Q: What surface of the target does the binder cover?

A: The target is an RNA 2',3'-cyclic phosphodiesterase from Geoalkalibacter. The binder, a helical miniprotein of 93 residues, lies across a patch of strands and loops where many arginines surround exposed hydrophobic side chains. Its first helix makes most of the contact. All structures and outcomes here are computed, with nothing measured in a lab.

Q: These are the sequences.

Target: MSLRSFIAVPLPLELQQRILALQRDLAGVLDAVRWVKAEQIHLTLRFFPALPEECLDPVRETMLSVGNFHAPFRVEIGGLDAFPNLARPRVFWLGLTPEEPLLRLQQDLDEKLKMIGLGSDERPFRPHLTLGRARETRKISPARLAGYQNRVGETWSVTEMRCYQSRLTPAGAVHTCLFRAALGNAGSS

Starting binder: SLFDGEDTEEEREEGQDLFFAVMLEAGDMDQEELEELPGGLTPPDAFAQLRGMNREEAEAFIEANAEFFEALVKAFSLTESEFRLLMNYLARS

Predicted complex (target, then binder):
Amino acid sequence: MSLRSFIAVPLPLELQQRILALQRDLAGVLDAVRWVKAEQIHLTLRFFPALPEECLDPVRETMLSVGNFHAPFRVEIGGLDAFPNLARPRVFWLGLTPEEPLLRLQQDLDEKLKMIGLGSDERPFRPHLTLGRARETRKISPARLAGYQNRVGETWSVTEMRCYQSRLTPAGAVHTCLFRAALGNAGSS
Amino acid sequence: SLFDGEDTEEEREEGQDLFFAVMLEAGDMDQEELEELPGGLTPPDAFAQLRGMNREEAEAFIEANAEFFEALVKAFSLTESEFRLLMNYLARS
Repeated sequence: MSLRSFIAVPLPLELQQRILALQRDLAGVLDAVRWVKAEQIHLTLRFFPALPEECLDPVRETMLSVGNFHAPFRVEIGGLDAFPNLARPRVFWLGLTPEEPLLRLQQDLDEKLKMIGLGSDERPFRPHLTLGRARETRKISPARLAGYQNRVGETWSVTEMRCYQSRLTPAGAVHTCLFRAALGNAGSS
Repeated sequence: SLFDGEDTEEEREEGQDLFFAVMLEAGDMDQEELEELPGGLTPPDAFAQLRGMNREEAEAFIEANAEFFEALVKAFSLTESEFRLLMNYLARS
């Protein structure tokens, strides 16, 4: 038996509230967007379409090991952007800076997951926070979004990773936290 | 042909960003939506296979799984141009 699951850095409540306000502002200038629930916005480190249940304990142990070797760090949220681009957006997102600590964390996680037989993610790791998805492929005037590209976001401390099971329901995605791993200082052990 | 000529740097970048967007969208699909795609394939599995293929192999794979790729185009509302950019990014990477 397998689970649809992912490993992510969660956002603190205050940041979720700020992103909800941004999504509401954007809904005033964008239509036909399926917004991610602000309380479910996260920074994905690894996605598992179908994680075998027997791998849950090995994944938990791996996350604890990785977390122990990475000190907490701060990130800042950038302005609005989109994949593939803002002229033909499919996914609206916010970038994160600095990327280097996130890249280090993800790379260590990916390598150790590979060592326990779970392979690597097939796509490059691109730190971002997904805000919502366009329901239809429609060209959008860049001028309507200009004020949102310069928003300098909040900062927060990245202090933990969590593993979630993800289930989609008619009312939206439901994420259940399976376990968590704090970031720490390897020198303390 | 899907794989005629060389893509420009801008086209390769758009293909990469499109791949990333489609993978994010696939991650939002529930298990039942993914299982409704023909042939027992999912977008992540199909894309993983394509990345291991040259252009001739990729063309044969897409033709052999035409129903799946037609369903994929419909599910993600891909234009012909978007599908071409995506396939060219995958087979060349």

Each step mutates the reference, meaning the best binder so far. What happens with Leu24 to Ala?

A: The calculation strongly disfavors it. Leu24, on the binder's first helix, rests against the target's Phe83, Val91 and His128. With alanine there, the binder can no longer be placed with confidence, perhaps because a lone methyl group leaves that space unfilled. The starting design remains the reference.

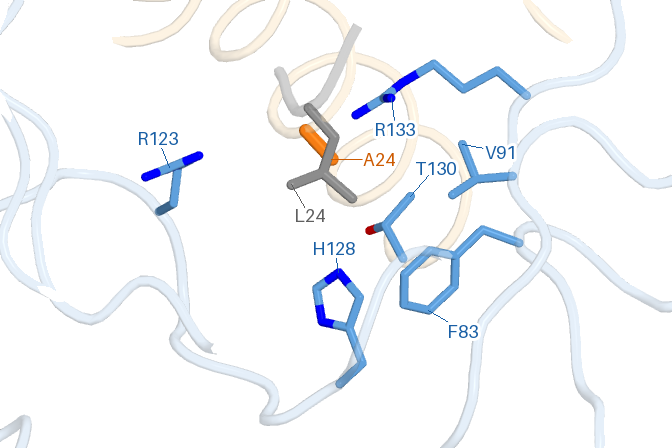
Leu24 to Ala near the target's Phe83, Val91 and His128, with the old side chain gray, the new one orange and target residues blue. Only one of the repeated predictions is pictured each time, with dashes for its possible hydrogen bonds; the text counts only contacts that most of the models share.

Q: What about Phe20 to Ile, on the same helix?

A: That is a predicted gain. Phenylalanine touches the target's Phe83, Arg123, Arg126 and His128; isoleucine keeps Phe83 and Arg126 and trades the others for Pro124. The binder's Gln16 also reaches Pro124, and its Ser77 forms a backbone hydrogen bond with the target's Arg88, while Leu24 slips away from His128. A compact, branched hydrophobic side chain may seat the helix better than a ring. Ile20 is carried forward.

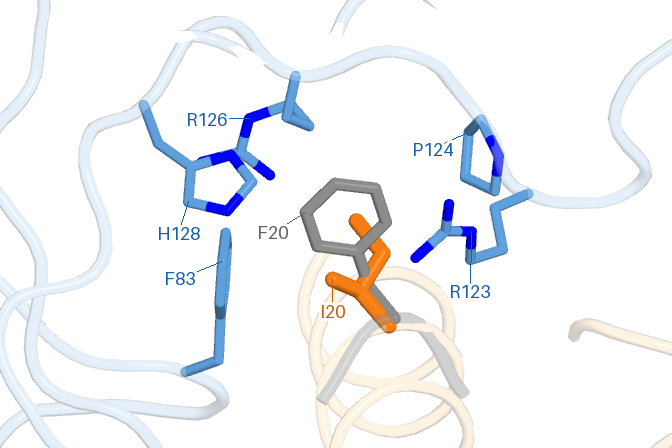
Phe20 to Ile beside the target's Phe83, Arg123, Pro124, Arg126 and His128.

Q: And Leu78 to Tyr together with Thr79 to Arg?

A: The prediction is about level. These binder loop positions initially only graze the target's Arg90 and Arg88, respectively. Tyr78 now lies against Arg90 and Arg79 against Arg88, which brings like charges together. Arg88 also loses its hydrogen bond to the binder's Ser77 and its salt bridge to Glu82. Added packing and poorer electrostatics may cancel, and neither mutation is kept.

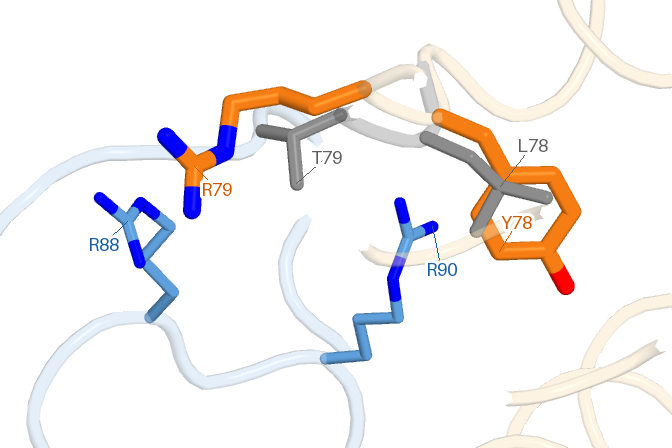
Leu78 to Tyr and Thr79 to Arg by the target's Arg88 and Arg90.

Q: How does Gly27 to Asp fare?

A: It comes out far ahead in the prediction. Glycine, late in the binder's first helix, only brushes the target's Arg4. Aspartate makes a backbone hydrogen bond to Arg4, sits against the target's Phe47 and forms a salt bridge with Arg123. The binder's Leu18 also meets the target's Arg90, although Ser77 and Glu82 let go of Arg88. Placing a carboxylate within reach of an arginine plausibly explains the gain. Asp27 joins the reference.

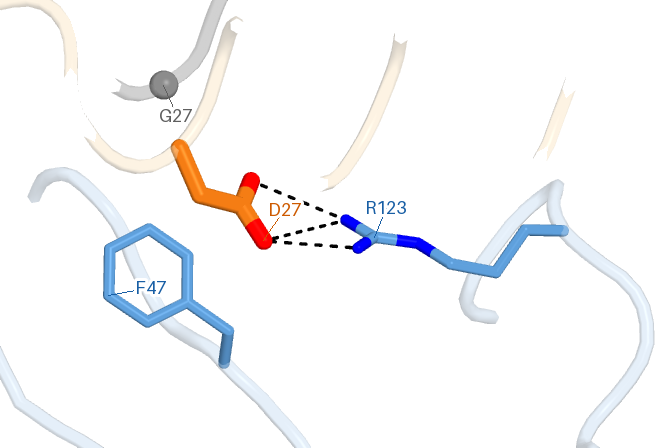
Gly27 to Asp with the target's Phe47 and Arg123.

Q: What comes of Asp7 to Pro with Pro44 to Tyr?

A: The pair is favored by the calculation. Binder position 7, in a loop, has no lasting target contact either way. Position 44, on the third helix, goes from having none to laying a tyrosine against the target's Pro49, and aromatic rings generally pair well with proline. The binder's Ala48 and Arg51 now meet the target's Glu122, and Leu24 gains a backbone hydrogen bond to Arg133, while the binder's Glu14 loses its bond to Asn85. The interface broadens, but neither mutation can be credited alone. Both are kept.

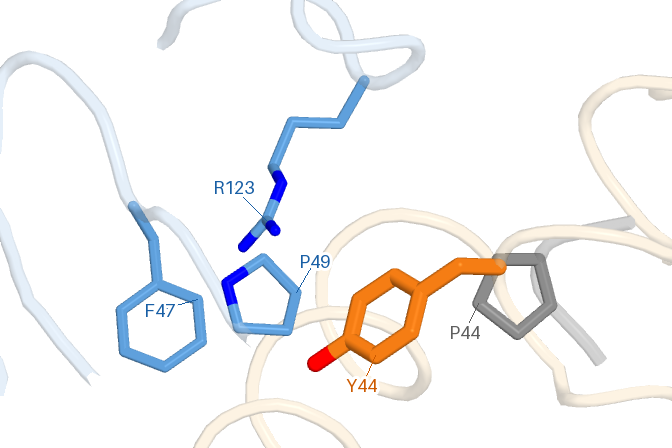
Pro44 to Tyr near the target's Phe47, Pro49 and Arg123.

Q: What does Leu24 to Asp do alongside Phe76 to Tyr?

A: This step underperforms in silico. In the reference, the binder's Leu24 is back in touch with the target's His128, as well as Phe83 and Val91. Aspartate retains only Val91 of these, adding a hydrogen bond to Thr130 and a salt bridge to Arg133. Position 76, on the binder's fifth helix, keeps its backbone hydrogen bond to the target's Arg90. This step alone cannot say which mutation is costly, and both are dropped.

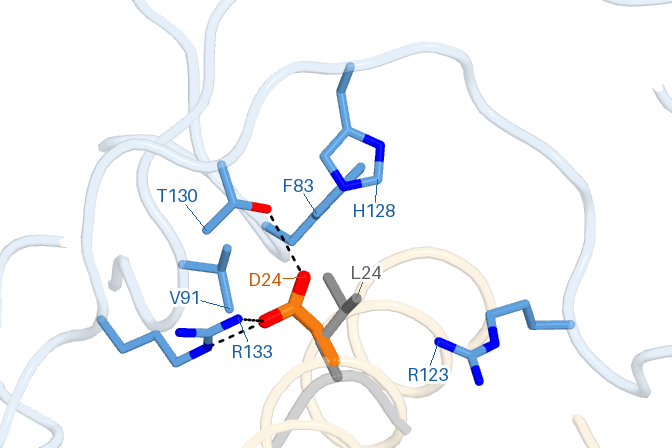
Leu24 to Asp among the target's Phe83, Val91, His128, Thr130 and Arg133.

Q: How about Tyr44 to Met with Tyr89 to Leu?

A: The result is a predicted loss. Methionine gives up the contact with the target's Pro49, and position 89, on the binder's sixth helix, loses its faint touch on Pro124. The binder's Leu24 and Arg51 also stop packing against the target's His128 and Glu122, respectively. Losing the ring at 44 may matter, though its effect is not isolated. The reference stands.

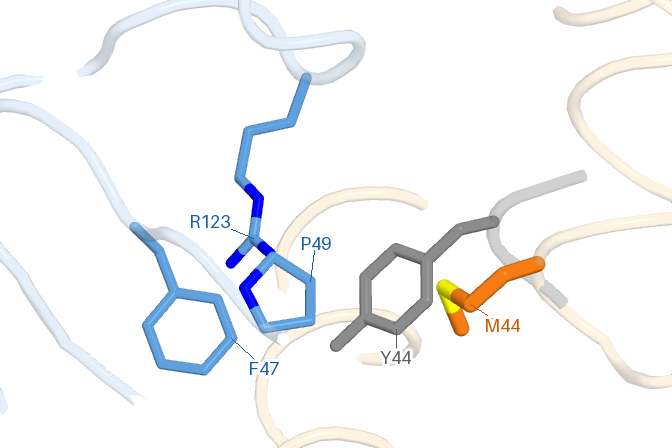
Tyr44 to Met near the target's Phe47, Pro49 and Arg123.

Q: And Leu18 to Ile with Tyr44 to Phe?

A: That design is less likely to bind, by the model. On the binder's first helix, Leu18 touches the target's Pro84 and Arg90, whereas isoleucine reaches only Pro84. Phe44 lies against the target's Glu122 instead of Pro49, and the binder's Arg51 loses its hold on Glu122, including a hydrogen bond to its backbone. Either the shifted branch or the missing hydroxyl could be responsible. Neither mutation is retained.

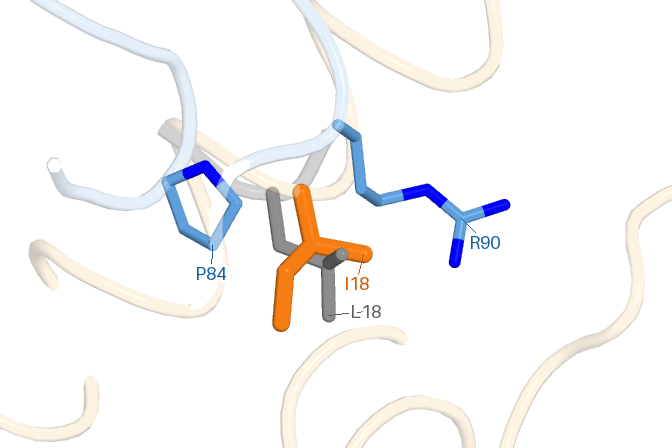
Leu18 to Ile beside the target's Pro84 and Arg90.

Q: What is the effect of Asp45 to Glu?

A: The calculation shows no real change. This position on the binder's third helix makes no sustained target contact with either side chain, and the charge is the same. Asp45 stays.

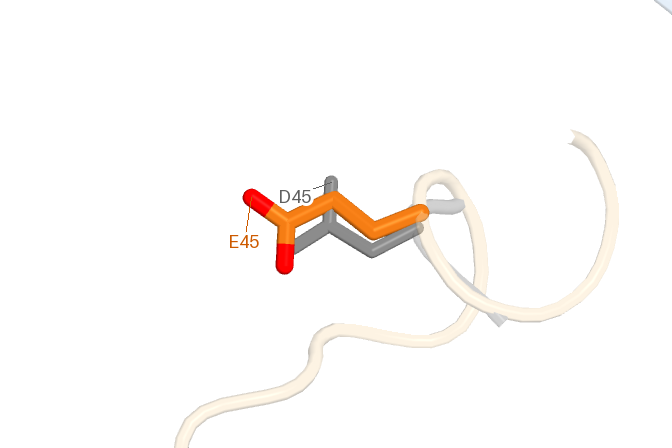
Asp45 to Glu, with no target residue close enough to be drawn.

Q: What about Leu24 to Glu?

A: It ties with the reference in silico. Glutamate leaves the target's Phe83 but lies against Val91 and Thr130, hydrogen bonds to His128 and Thr130, and forms a salt bridge with Arg133. The binder's Met29 gains a backbone hydrogen bond to the target's Arg4, and Gln31 meets Pro49. Polar contacts appear to make up for lost hydrophobic ones, without improving on them. Leu24 remains.

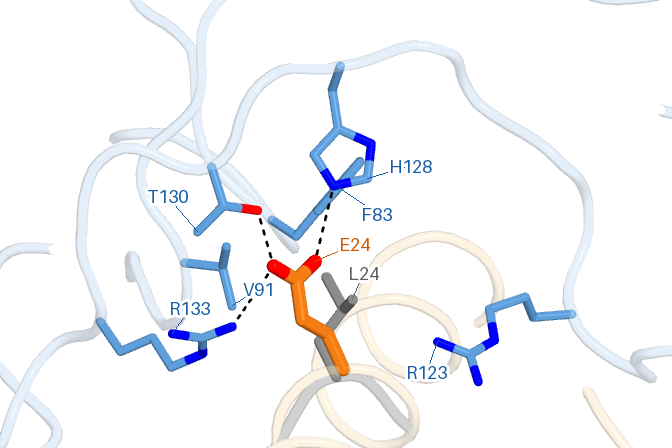
Leu24 to Glu with the target's Val91, His128, Thr130 and Arg133.

Q: How does Met23 to Tyr turn out?

A: It comes out behind in the prediction. Methionine, on the binder's first helix, rests on the target's Arg123. Tyrosine keeps that contact and adds Glu122, but the binder's neighboring Leu24 loses the target's His128. The bulkier, stiffer ring may nudge the helix out of place, so touching more of the target need not help. Met23 stays.

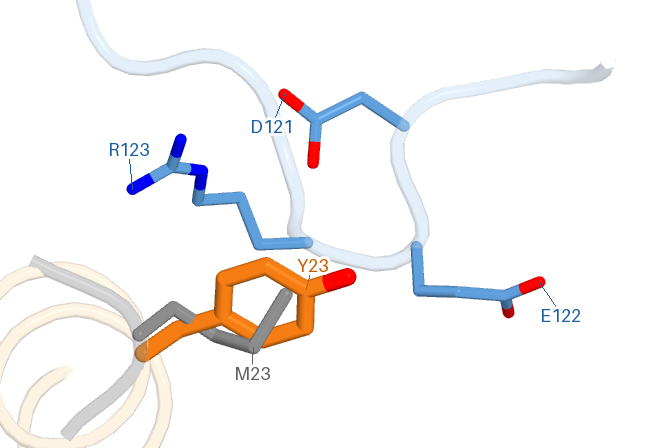
Met23 to Tyr beside the target's Asp121, Glu122 and Arg123.

Q: And Asp17 to Leu?

A: The predicted outcome is much the same as for the reference. Both side chains, on the binder's first helix, touch the target's Phe83 and Pro84, but leucine cannot keep the salt bridge with Arg126. The binder's Gln16 hydrogen bonds to that arginine instead, which may compensate. The binder's Leu18 and Arg51 also stop packing on Pro84 and Glu122, respectively. The salt bridge seems dispensable, though the mutation is not adopted.

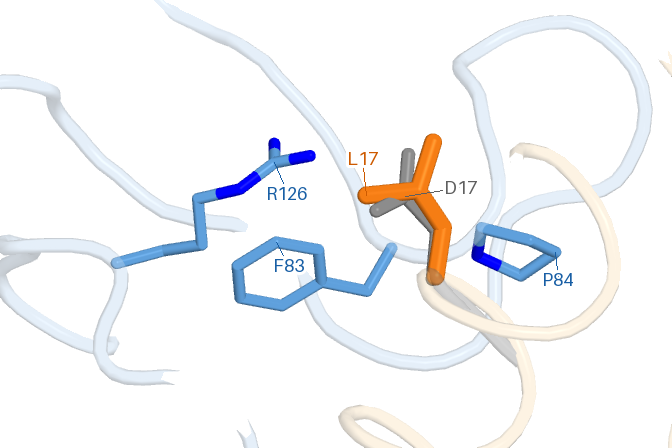
Asp17 to Leu near the target's Phe83, Pro84 and Arg126.

Q: What happens with Tyr89 to Phe?

A: The calculation favors neither. Without the hydroxyl, the binder's ring goes from skimming the target's Pro124 to resting on it, while the binder's Arg51 loses its packing with Glu122. The hydroxyl seems to contribute little, and Tyr89 is left in place.

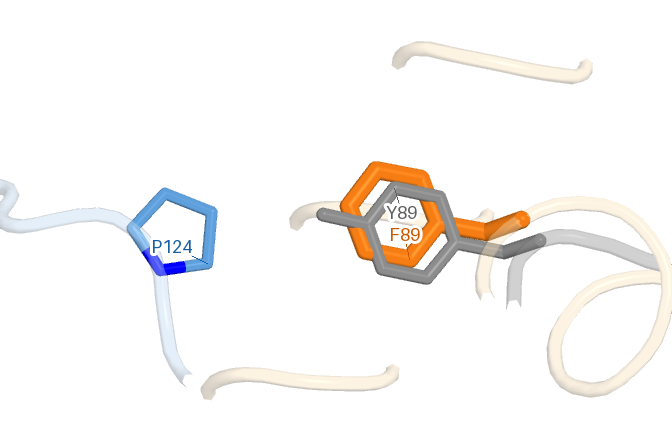
Tyr89 to Phe by the target's Pro124.

Q: How about Phe19 to Glu?

A: It is disfavored by the calculation. The ring, on the binder's first helix, spans the target's Glu122, Arg123 and Pro124, while glutamate touches only Arg123 and forms no salt bridge. The binder's Leu24 also parts from His128, and Ala48 from Glu122. This loop probably suits a broad nonpolar face, and the target's own Glu122 may repel another acid. Phe19 is retained.

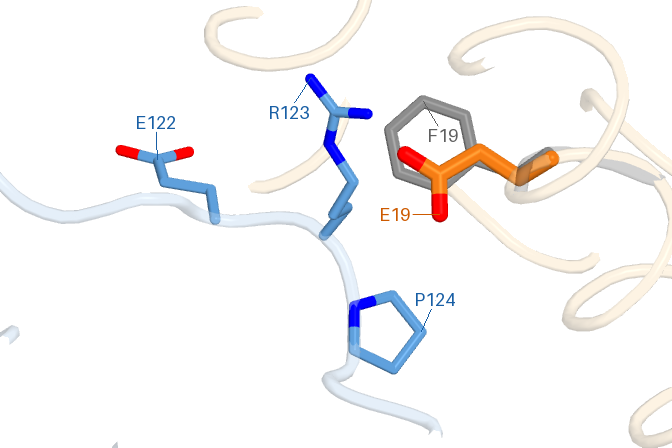
Phe19 to Glu against the target's Glu122, Arg123 and Pro124.

Q: What does Leu24 to Asp do by itself?

A: It draws level in the prediction. Aspartate again gives up the target's Phe83 and His128, keeps Val91, and bonds to Thr130 and Arg133. As with glutamate, the binder's Met29 reaches the target's Arg4 and Gln31 reaches Pro49, though here Arg51 stops packing on Glu122. The earlier paired loss therefore points to Phe76 to Tyr, alone or in combination, for reasons the contacts leave unclear. The reference is unchanged.

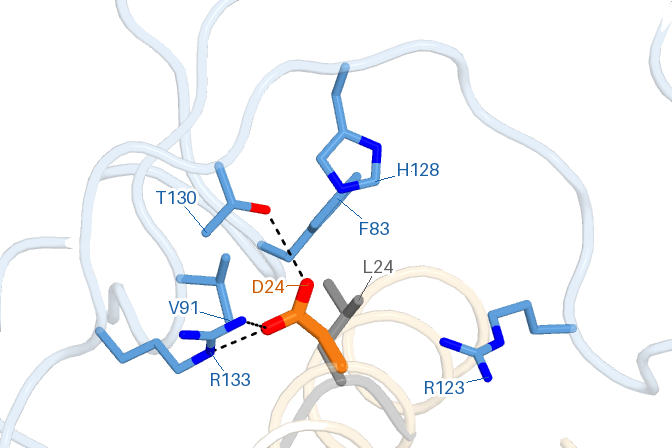
Leu24 to Asp as a single mutation, near the target's Val91, His128, Thr130 and Arg133.

Q: And Ile20 to Asn with Leu72 to Phe?

A: That is a large predicted loss. Asparagine keeps the target's Phe83 but loses Pro124 and Arg126, and the binder's Leu24 loses both His128 and its backbone hydrogen bond to Arg133. Position 72, on the binder's fifth helix, has no persistent target contact before or after. A polar amide in a hydrophobic spot is a plausible cause, but Phe72 could also disturb the binder's own fold. Both mutations are discarded.

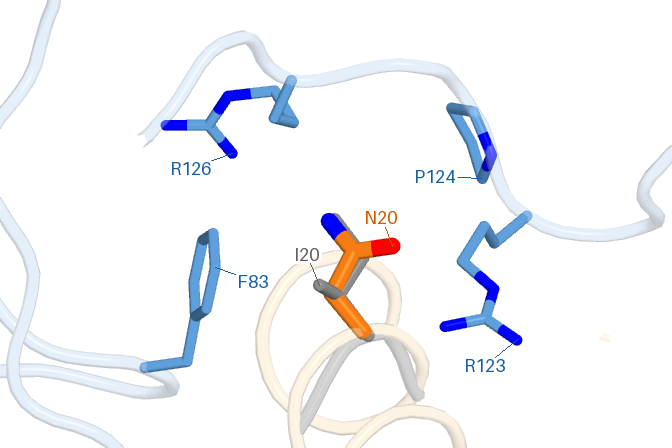
Ile20 to Asn near the target's Phe83, Arg123, Pro124 and Arg126.

Q: Which design is best overall?

A: The one carrying Asp7 to Pro, Phe20 to Ile, Gly27 to Asp and Pro44 to Tyr. It far outperforms the start in silico, with a confidently predicted interface.

Final binder: SLFDGEPTEEEREEGQDLFIAVMLEADDMDQEELEELPGGLTPYDAFAQLRGMNREEAEAFIEANAEFFEALVKAFSLTESEFRLLMNYLARS

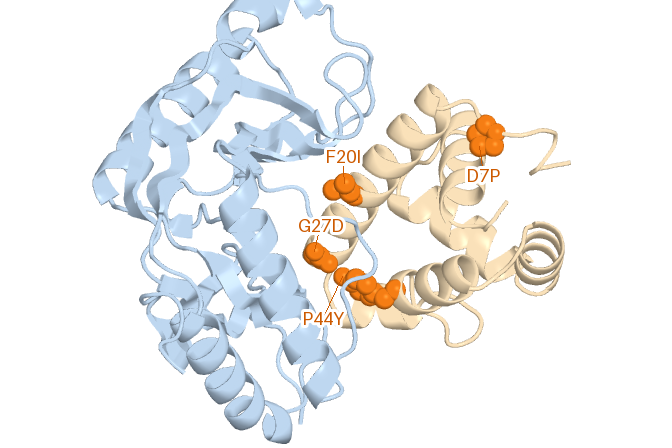
The final complex, with the target pale blue, the binder pale orange and side chains that differ from the start as orange spheres.

Q: What does this target want from a binder?

A: The predictions favor a helix that combines hydrophobic packing with well-placed acids. On the binder, Ile20 and Ala21 cover the target's Phe83, while Phe19 and Met23 lie along the loop around Arg123. Binder position 24 accepts leucine, or an acid that reaches the target's Thr130 and Arg133. Asp27, facing the target's Arg123, gives the largest predicted gain from a single mutation. The binder's Glu25 and Glu82 pair with Arg90, and its Asp28 with Arg34 and Arg133, though these are not tested by mutation. The binder's Tyr44 and Arg51 extend the interface to Pro49 and Glu122, with the evidence for tyrosine coming only from paired mutations.

The calculations argue against alanine at binder position 24, glutamate at 19 and tyrosine at 23, and less certainly against asparagine at 20 and tyrosine at 76. They favor acids where a target arginine can pair with them, and nonpolar side chains on the first helix that fit without crowding their neighbors.